Biochemist: The target is a lipocalin-like domain-containing protein from Gammaproteobacteria: MKCPMLVCLAFLAGSVSANAKSDFSEEDFARLGFLQGQWQGTGPDGALFYEQYAFEGTHRLVSSRYADANFDEVTDRSVVELAAGSITSSWDVYRWQASEVVDGKACFDPVAAPSRFCWERIDTRTVHVTQQWDGEDGQPQSHVVVLQRLD

The starting minibinder is: MAEKLGLTPEQRKDLEHLLEIVMRRYAERKGLDPDAEFSREEIREAVRTATQINPRLHFLLEMALEEEEQ

The predicted pose of the binder on its target:
């Protein structure tokens, strides 16, 4: 019986085209450079938080939370990574995959998270973090967190 | 004047899990029993001061808690 090998080859050929693949390069990943530095964010109640973004090589961007504006004690970390043409954001059990990375803007779709988000440079000292979701009625909704550069 | 978020059941489950993470970290920070029942005010304080949470998730959780109080 020689049919099984041809059938297996046909299945393998079909699987290559089934998944959309992001072809992000190291050059694309480097476009996240507008995030580098120390930032102050403001929550809905006016509560302040402090975040630093730093590259670790050419394939990782680490987001570190700090207790205060002295940037002395890291209280949490999340990671953006380039691997196999995909750019992913990870925190605890939550995962996102980049859908757009251009100069001054990066957007991430949820893989295992309740919302998508984007970073968008507004000016040299201001980044917006936009959270977006589609609710039960299918209408897009969003909320913006503002980051102000401290350094 | 909180607007309806329109969260799906699956999105609510994701946020409930996030709240569990927040409250366990709050309990650790305060030296409290992580399995205790927390008052509504303690939950709000925990979420407001959660310096250990990714801000891309944090504020959606805060808005969802405000919606449920309606």
């Amino acid at each position: 019986m020689k049919c099984p090998m041809l059938v297996c080859l046909a299945f393998l050929a079909g699987s290559v085209s089934a998944n959309a693949k992001s072809d992000f390069s190291e050059e694309d990943f480097a476009r996240l450079g507008f995030l580098q530095g120390q930032w102050q964010g403001t929550g809905p109640d006016g509560a302040l938080f402090y975040e630093q973004y730093a590259f670790e090589g050419t394939h990782r961007l680490v987001s570190s939370r700090y207790a205060d504006a002295n940037f002395d004690e890291v209280t949490d970390r999340s990671v953006v990574e380039l691997a196999a043409g995909s750019i992913t954001s990870s925190w605890d059990v939550y995962r996102w995959q980049a859908s757009e990375v251009v100069d001054g803007k990066a957007c991430f779709d949820p893989v295992a998270a309740p919302s998508r988000f984007c970073w968008e440079r507004i000016d040299t000292r201001t980044v917006h973090v936009t959270q977006q979701w589609d609710g039960e009625d299918g209408q897009p909704q969003s909320h913006v967190v503002v980051l102000q550069r401290l350094d | 004047m909180a607007e309806k978020l329109g969260l799906t059941p699956e999105q609510r489950k994701d946020l409930e899990h996030l709240l569990e993470i927040v409250m366990r970290r709050y309990a650790e920070r305060k030296g409290l029993d992580p399995d205790a029942e927390f008052s509504r005010e303690e939950i709000r304080e925990a979420v407001r001061t959660a310096t250990q949470i990714n801000p891309r998730l944090h504020f959606l959780l805060e808005m969802a808690l405000e919606e449920e109080e309606q």

Structural biologist: All structures and binding effects here are model predictions, and experiments might show something different.

Biochemist: The first design changes binder Arg48 to Tyr, in helix 2, and Phe59 to His, in helix 3. What do the old residues touch?

Structural biologist: Arg48 grazes target Asp45, and Phe59 rests on target Gly43, Pro44, Phe49 and Val145. Predicted affinity is lower, with no reliable pose, so both changes are dropped. Histidine may be too polar for that greasy patch.

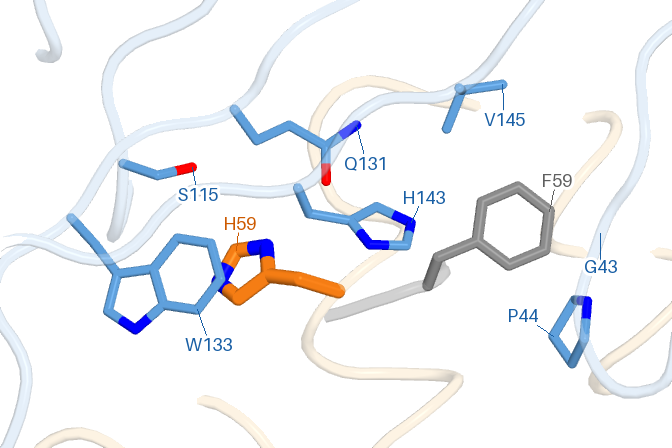
Phe59 to His near target Pro44 and Val145, with the old side chain gray, the new one orange and target residues blue. Here and below, any dashes link polar atoms that lie close in one sampled model; the text follows the consensus of the predictions, so the two can differ.

Biochemist: Next come Phe59 to Tyr and, in helix 1, Gln11 to Arg. Gln11 hydrogen-bonds to the target backbone at Pro114 and Asp134.

Structural biologist: This outperforms the start in silico and becomes the working design. The binder shifts, and Tyr59 hydrogen-bonds to target Ser115 while lying against Gln131, Trp133 and His143. Arg11 keeps the Asp134 bond and meets Trp133. A ring with a polar tip plausibly suits this mixed surface, though either change could be responsible.

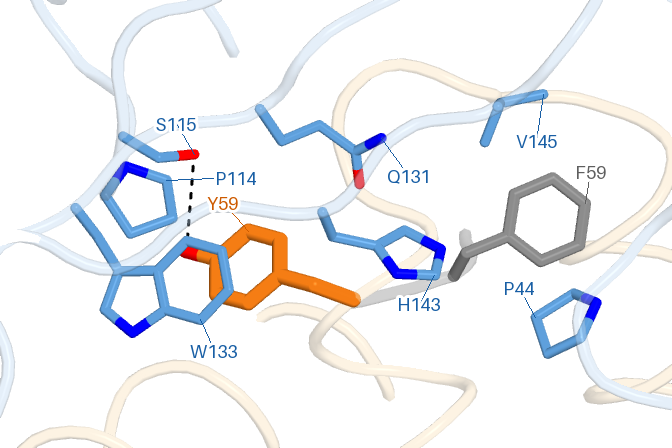
Phe59 to Tyr among target Ser115, Gln131, Trp133 and His143.

Biochemist: What about Glu62 to Tyr? This helix 3 glutamate lies against target Pro44 and His143.

Structural biologist: Predicted affinity falls. Tyr62 touches Pro44 and Asp45, but the binder moves and its Arg48 loses a salt bridge to target Asp45. The ring may crowd that loop.

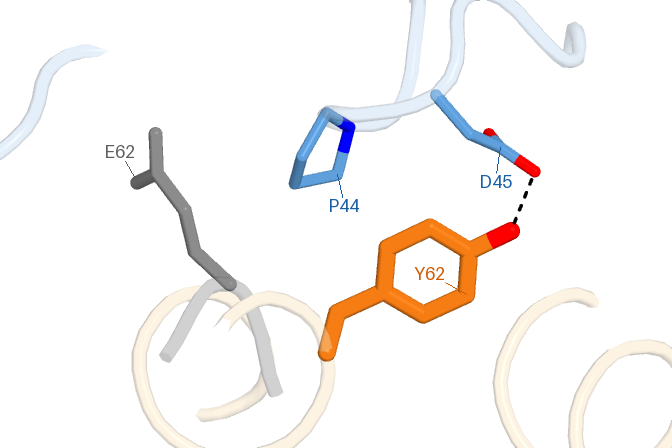
Glu62 to Tyr beside target Pro44 and Asp45.

Biochemist: And Tyr59 to Ile with His17 to Tyr, where helix 1 leans on target Tyr94?

Structural biologist: It underperforms the working design in silico. Tyr17 hardly reaches Tyr94, while Ile59 touches target Pro44 and His143 but gives up Ser115, Gln131 and Trp133. Both losses could contribute.

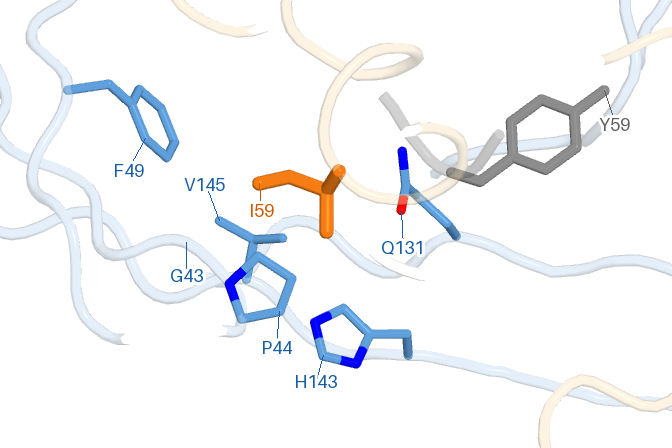
Tyr59 to Ile near target Pro44, Gln131 and His143.

Biochemist: Suppose we take Arg11 to Ile and Glu62 to Asn, at the contacts with target Trp133, Asp134, Pro44 and His143.

Structural biologist: Predicted affinity is lower. Ile11 keeps Trp133 but cannot hydrogen-bond to the Asp134 backbone, and Asn62 retains only Pro44. The shorter side chains may reach too little of the target.

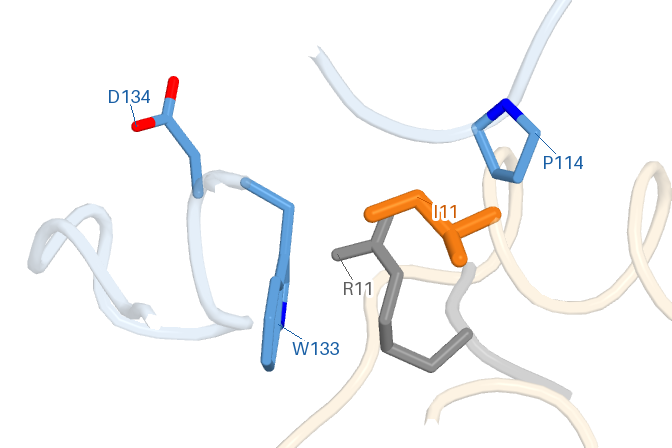
Arg11 to Ile beside target Trp133 and Asp134.

Biochemist: Now Arg24 to Tyr in helix 1 and Leu65 to Lys in helix 3. Arg24 forms a salt bridge with target Asp92, and Leu65 covers target Pro44 and Asp45.

Structural biologist: The design underperforms badly in silico and has no dependable pose. Sacrificing a charge pair and a nonpolar contact together is a possible cause.

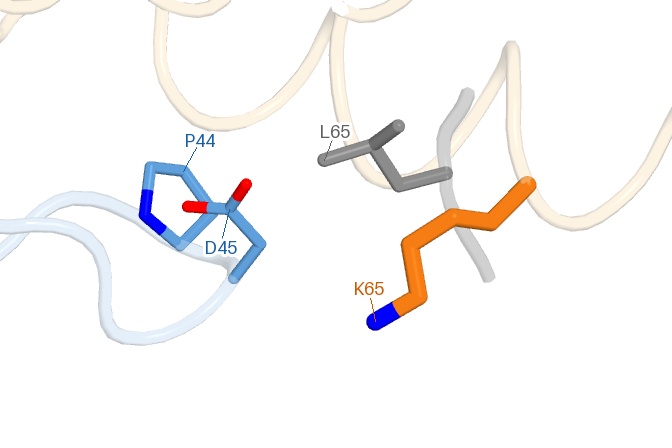
Leu65 to Lys near target Pro44 and Asp45.

Biochemist: Arg56, in the loop before helix 3, hydrogen-bonds to target Ser78 and Ser89 and touches Trp96 and Phe117. Binder Leu57 contacts target Trp91, Tyr94, Trp96 and Pro114. What of Arg56 to Leu with Leu57 to Ile?

Structural biologist: Predicted affinity is about the same, so the working design stays. In a shifted pose, Leu56 meets target Gln131 and Trp133, and Ile57 keeps Trp96 and Pro114. Arginine's hydrogen bonds appear replaceable.

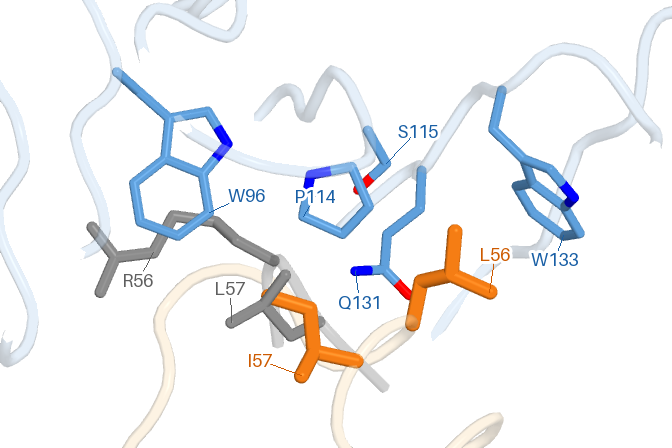
Arg56 to Leu and Leu57 to Ile near target Trp96, Pro114, Gln131 and Trp133.

Biochemist: How about Tyr59 to Leu and Leu65 to Met, at the contacts around target Ser115 and Pro44?

Structural biologist: Predicted affinity is far lower, and the binder cannot be placed with confidence. Leucine lacks tyrosine's ring and hydroxyl, which may matter, although Met65 could share the blame.

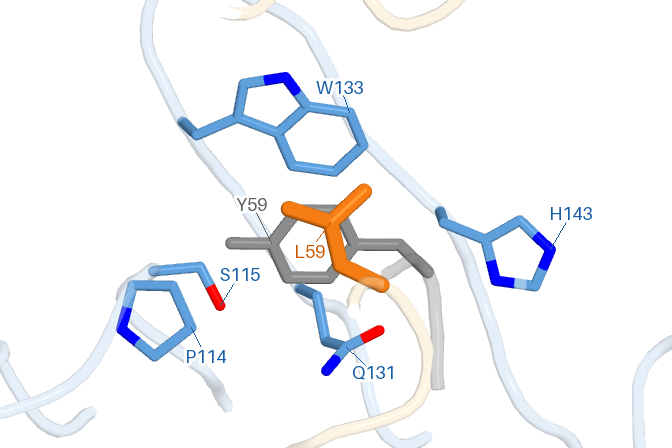
Tyr59 to Leu near target Ser115, Trp133 and His143.

Biochemist: Take Leu18 to Met alone. That helix 1 leucine sits against target Tyr94.

Structural biologist: It underperforms in silico. Met18 adds target Trp91 and Pro114, but the pose moves, separating binder Arg11 from target Trp133 and binder Arg48 from target Asp45. Local gains may be outweighed by losses elsewhere.

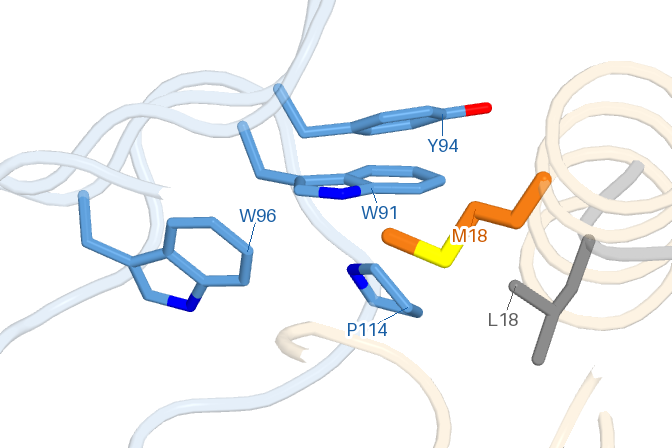
Leu18 to Met among target Trp91, Tyr94 and Pro114.

Biochemist: Then Arg48 to Lys and Leu60 to Gln? Arg48 pairs with target Asp45, and Leu60, in helix 3, brushes target Pro114.

Structural biologist: Predicted affinity drops sharply, and no convincing pose emerges. Lysine preserves the charge, so I suspect the polar glutamine in nonpolar surroundings, but neither is tested alone.

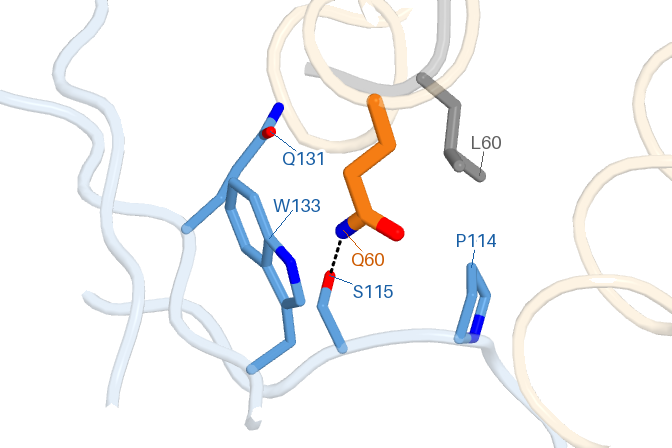
Leu60 to Gln near target Pro114 and Trp133.

Biochemist: What happens with Arg11 to Asp and Arg56 to Glu, where the arginines meet target Trp133 and Trp96?

Structural biologist: The pair underperforms in silico. Asp11 has no lasting target contact, and Glu56 touches only Gln131. Carboxylates probably suit these aromatic surroundings less well than arginine does, especially with acidic target residues nearby.

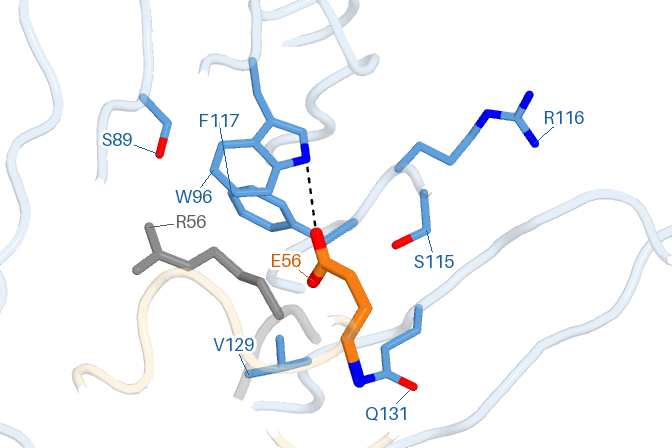
Arg56 to Glu near target Trp96, Phe117 and Gln131.

Biochemist: Consider Leu18 to Phe, at target Tyr94, with Arg56 to Tyr, at target Ser78, Ser89, Trp96 and Phe117.

Structural biologist: Predicted affinity is much higher, and this becomes the working design. The binder resettles with Phe18 against target Trp91. Tyr56 lies among target Phe49, Val129, Gln131 and Val145 and hydrogen-bonds to Glu51. Its ring seems to fill a largely hydrophobic site while its hydroxyl finds a partner, though Phe18 may contribute as well.

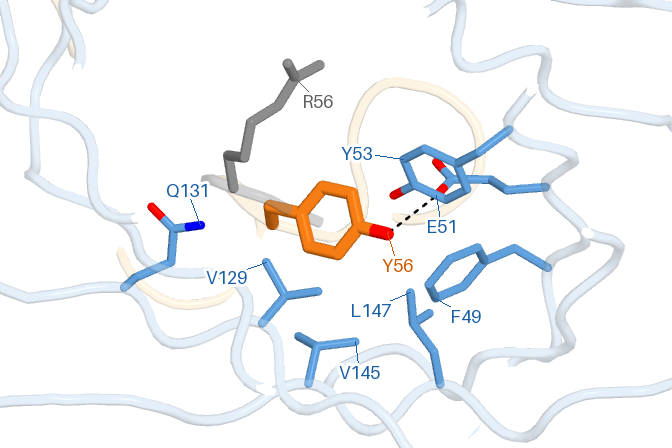
Arg56 to Tyr among target Phe49, Glu51, Val129 and Val145.

Biochemist: Next are Ile53 to Lys, in helix 2, and Leu60 to Ile. Ile53 touches target Trp91 and bonds through the backbone to Arg65; Leu60 now touches target Pro114 and Trp133.

Structural biologist: This underperforms by a wide margin in silico. Lys53 keeps the backbone bond but leaves Trp91, and Ile60 only skims Pro114. Weaker packing on both tryptophans is the likely cost.

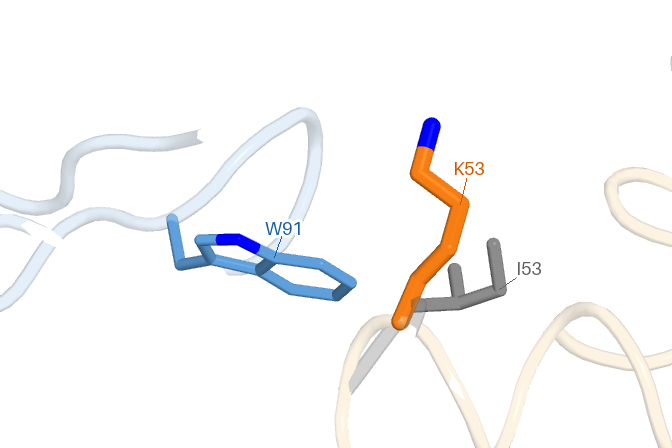
Ile53 to Lys beside target Trp91.

Biochemist: And Arg11 to Glu with Tyr59 to Ile? Here Arg11 hydrogen-bonds to the target backbone at Pro110 and Ala113, while Tyr59 touches target Pro44, Trp133 and His143.

Structural biologist: Predicted affinity is far lower, without a trustworthy pose. Glutamate cannot donate those bonds, and isoleucine removes the ring; either could be responsible.

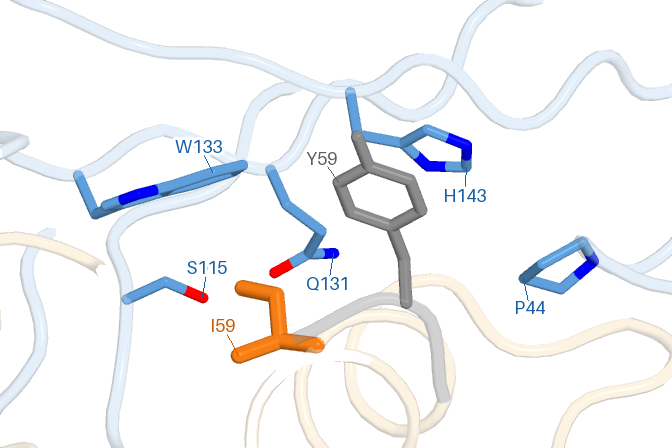
Tyr59 to Ile near target Pro44, Trp133 and His143.

Biochemist: What about Arg11 to Val with Leu5 to Val? Leu5, in the N-terminal loop, skims the target from Trp133 to Glu136.

Structural biologist: It performs about equally in silico and is not kept. Val11 scarcely touches target Pro114, while Val5 meets Gly135 and Gln141, and binder Gly6 gains a backbone bond to target Glu136. Arg11 seems dispensable here, unless the loop is compensating.

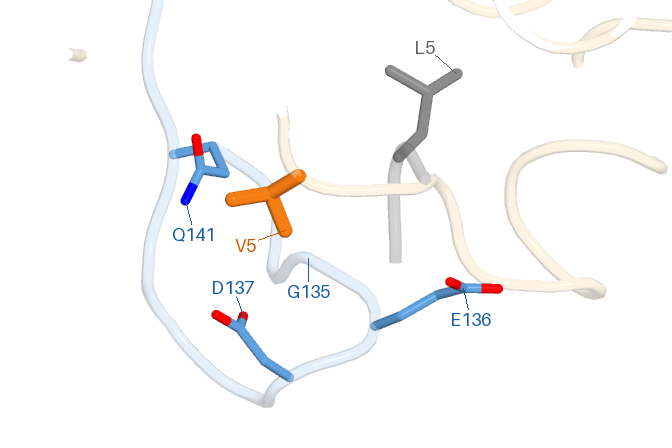
Leu5 to Val near target Gly135, Glu136 and Gln141.

Biochemist: Now Phe18 to Arg and Leu60 to Tyr, which currently meet target Trp91 and Trp133 respectively.

Structural biologist: Predicted affinity plunges, and the pose becomes uncertain. Arg18 may bury a charge, or Tyr60 may be too bulky.

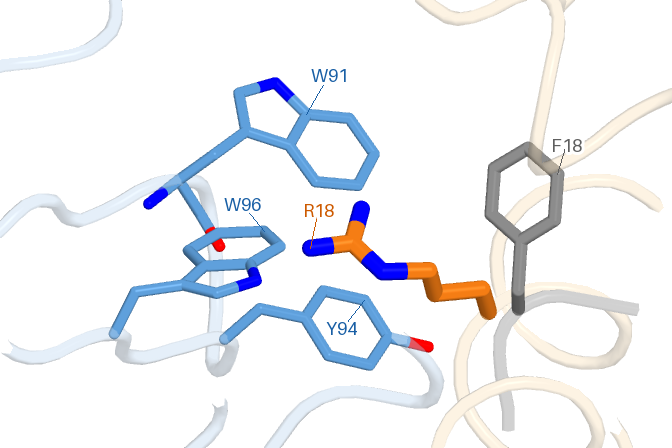
Phe18 to Arg near target Trp91, Tyr94 and Trp96.

Biochemist: What of Arg11 to Met, by target Pro110 and Ala113, plus Phe18 to Tyr, on target Trp91?

Structural biologist: It strongly underperforms in silico. Met11 trades its hydrogen bonds for packing on target Pro114 and Trp133, and Tyr18 keeps phenylalanine's contacts. Binder Glu62 also nears the like-charged target Asp45. Since valine at 11 is tolerated in another pairing, the added hydroxyl at 18 is a suspect, but the contacts don't explain so large a drop.

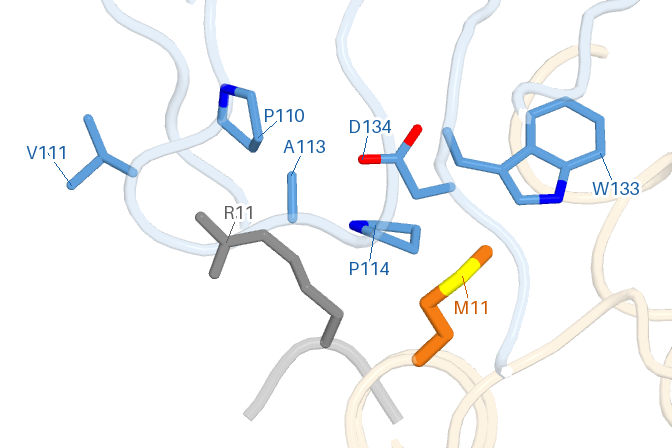
Arg11 to Met near target Pro110, Pro114 and Trp133.

Biochemist: How does Asp14 to Tyr fare? This helix 1 aspartate touches target Ala113 and Pro114, with backbone-mediated hydrogen bonds to Ala113 and Tyr94.

Structural biologist: Predicted affinity is higher, making this the working design. Tyr14 keeps the Tyr94 bond and spreads across target Tyr94, Ala112, Ala113 and Pro114. Binder Arg11 regains target Trp133 and Asp134. This single change suggests that the nonpolar patch prefers a broad ring to a small acid.

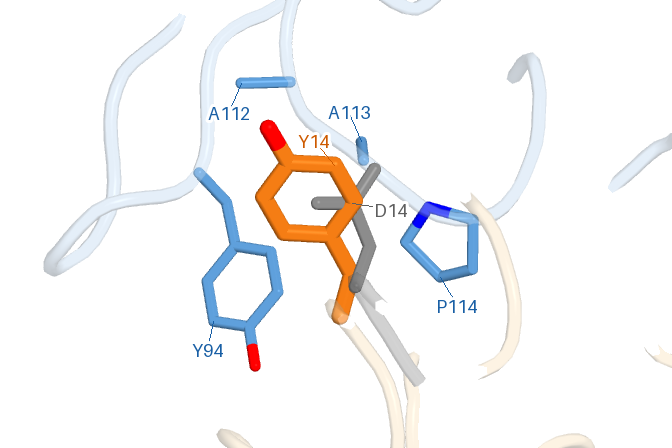
Asp14 to Tyr against target Tyr94, Ala112, Ala113 and Pro114.

Biochemist: And Glu10 to Arg with Leu15 to Lys, both in helix 1? Glu10 grazes target Val111, and Leu15 sits on target Pro114.

Structural biologist: The design underperforms severely in silico. Arg10 hydrogen-bonds to the target's Ala113 backbone, but Lys15 makes no stable contact. Losing the nonpolar cover on Pro114 may outweigh the new bond.

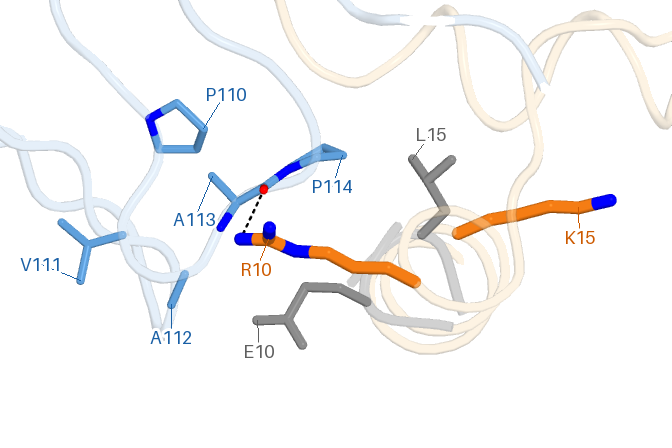
Glu10 to Arg and Leu15 to Lys near target Val111, Ala113 and Pro114.

Biochemist: Which design is best overall?

Structural biologist: The one carrying Gln11 to Arg, Asp14 to Tyr, Leu18 to Phe, Arg56 to Tyr and Phe59 to Tyr. Its predicted affinity is far higher than the start's, and its interface is confidently modelled. The sequence is: MAEKLGLTPERRKYLEHFLEIVMRRYAERKGLDPDAEFSREEIREAVRTATQINPYLHYLLEMALEEEEQ

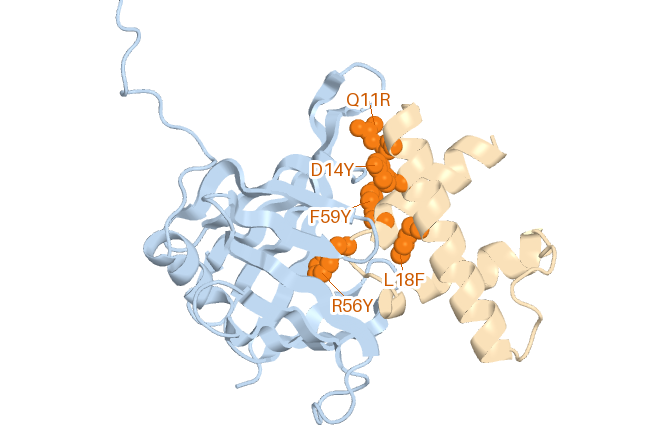
The final complex, with the target pale blue, the binder pale orange and side chains that differ from the start as orange spheres.

Biochemist: So what does this target want from a binder?

Structural biologist: The predictions favor aromatic rings, supported by aliphatic packing and a few hydrogen bonds. On helix 1, they favor Tyr14 over the target's Tyr94 and its Ala112 to Pro114 stretch, with Phe18 against target Trp91. Binder Tyr56 suits the site around target Phe49, Val129 and Val145, where Glu51 accepts its hydroxyl, and binder Tyr59 spans target Pro44, Trp133 and His143. Binder Leu15, Ile53, Leu57 and Leu60 add nonpolar cover over target Trp91, Pro114 and Trp133. Arginine at binder position 11 reaches the target backbone, though it seems less essential.

The predictions disfavor acids at binder positions 11 and 56, charged or polar replacements at 15, 18, 53 and 60, and aliphatic residues at 59. Those warnings come from paired changes, so each is tentative. Even rings need the right place: tyrosine alone raises predicted affinity at 14 but lowers it at 62.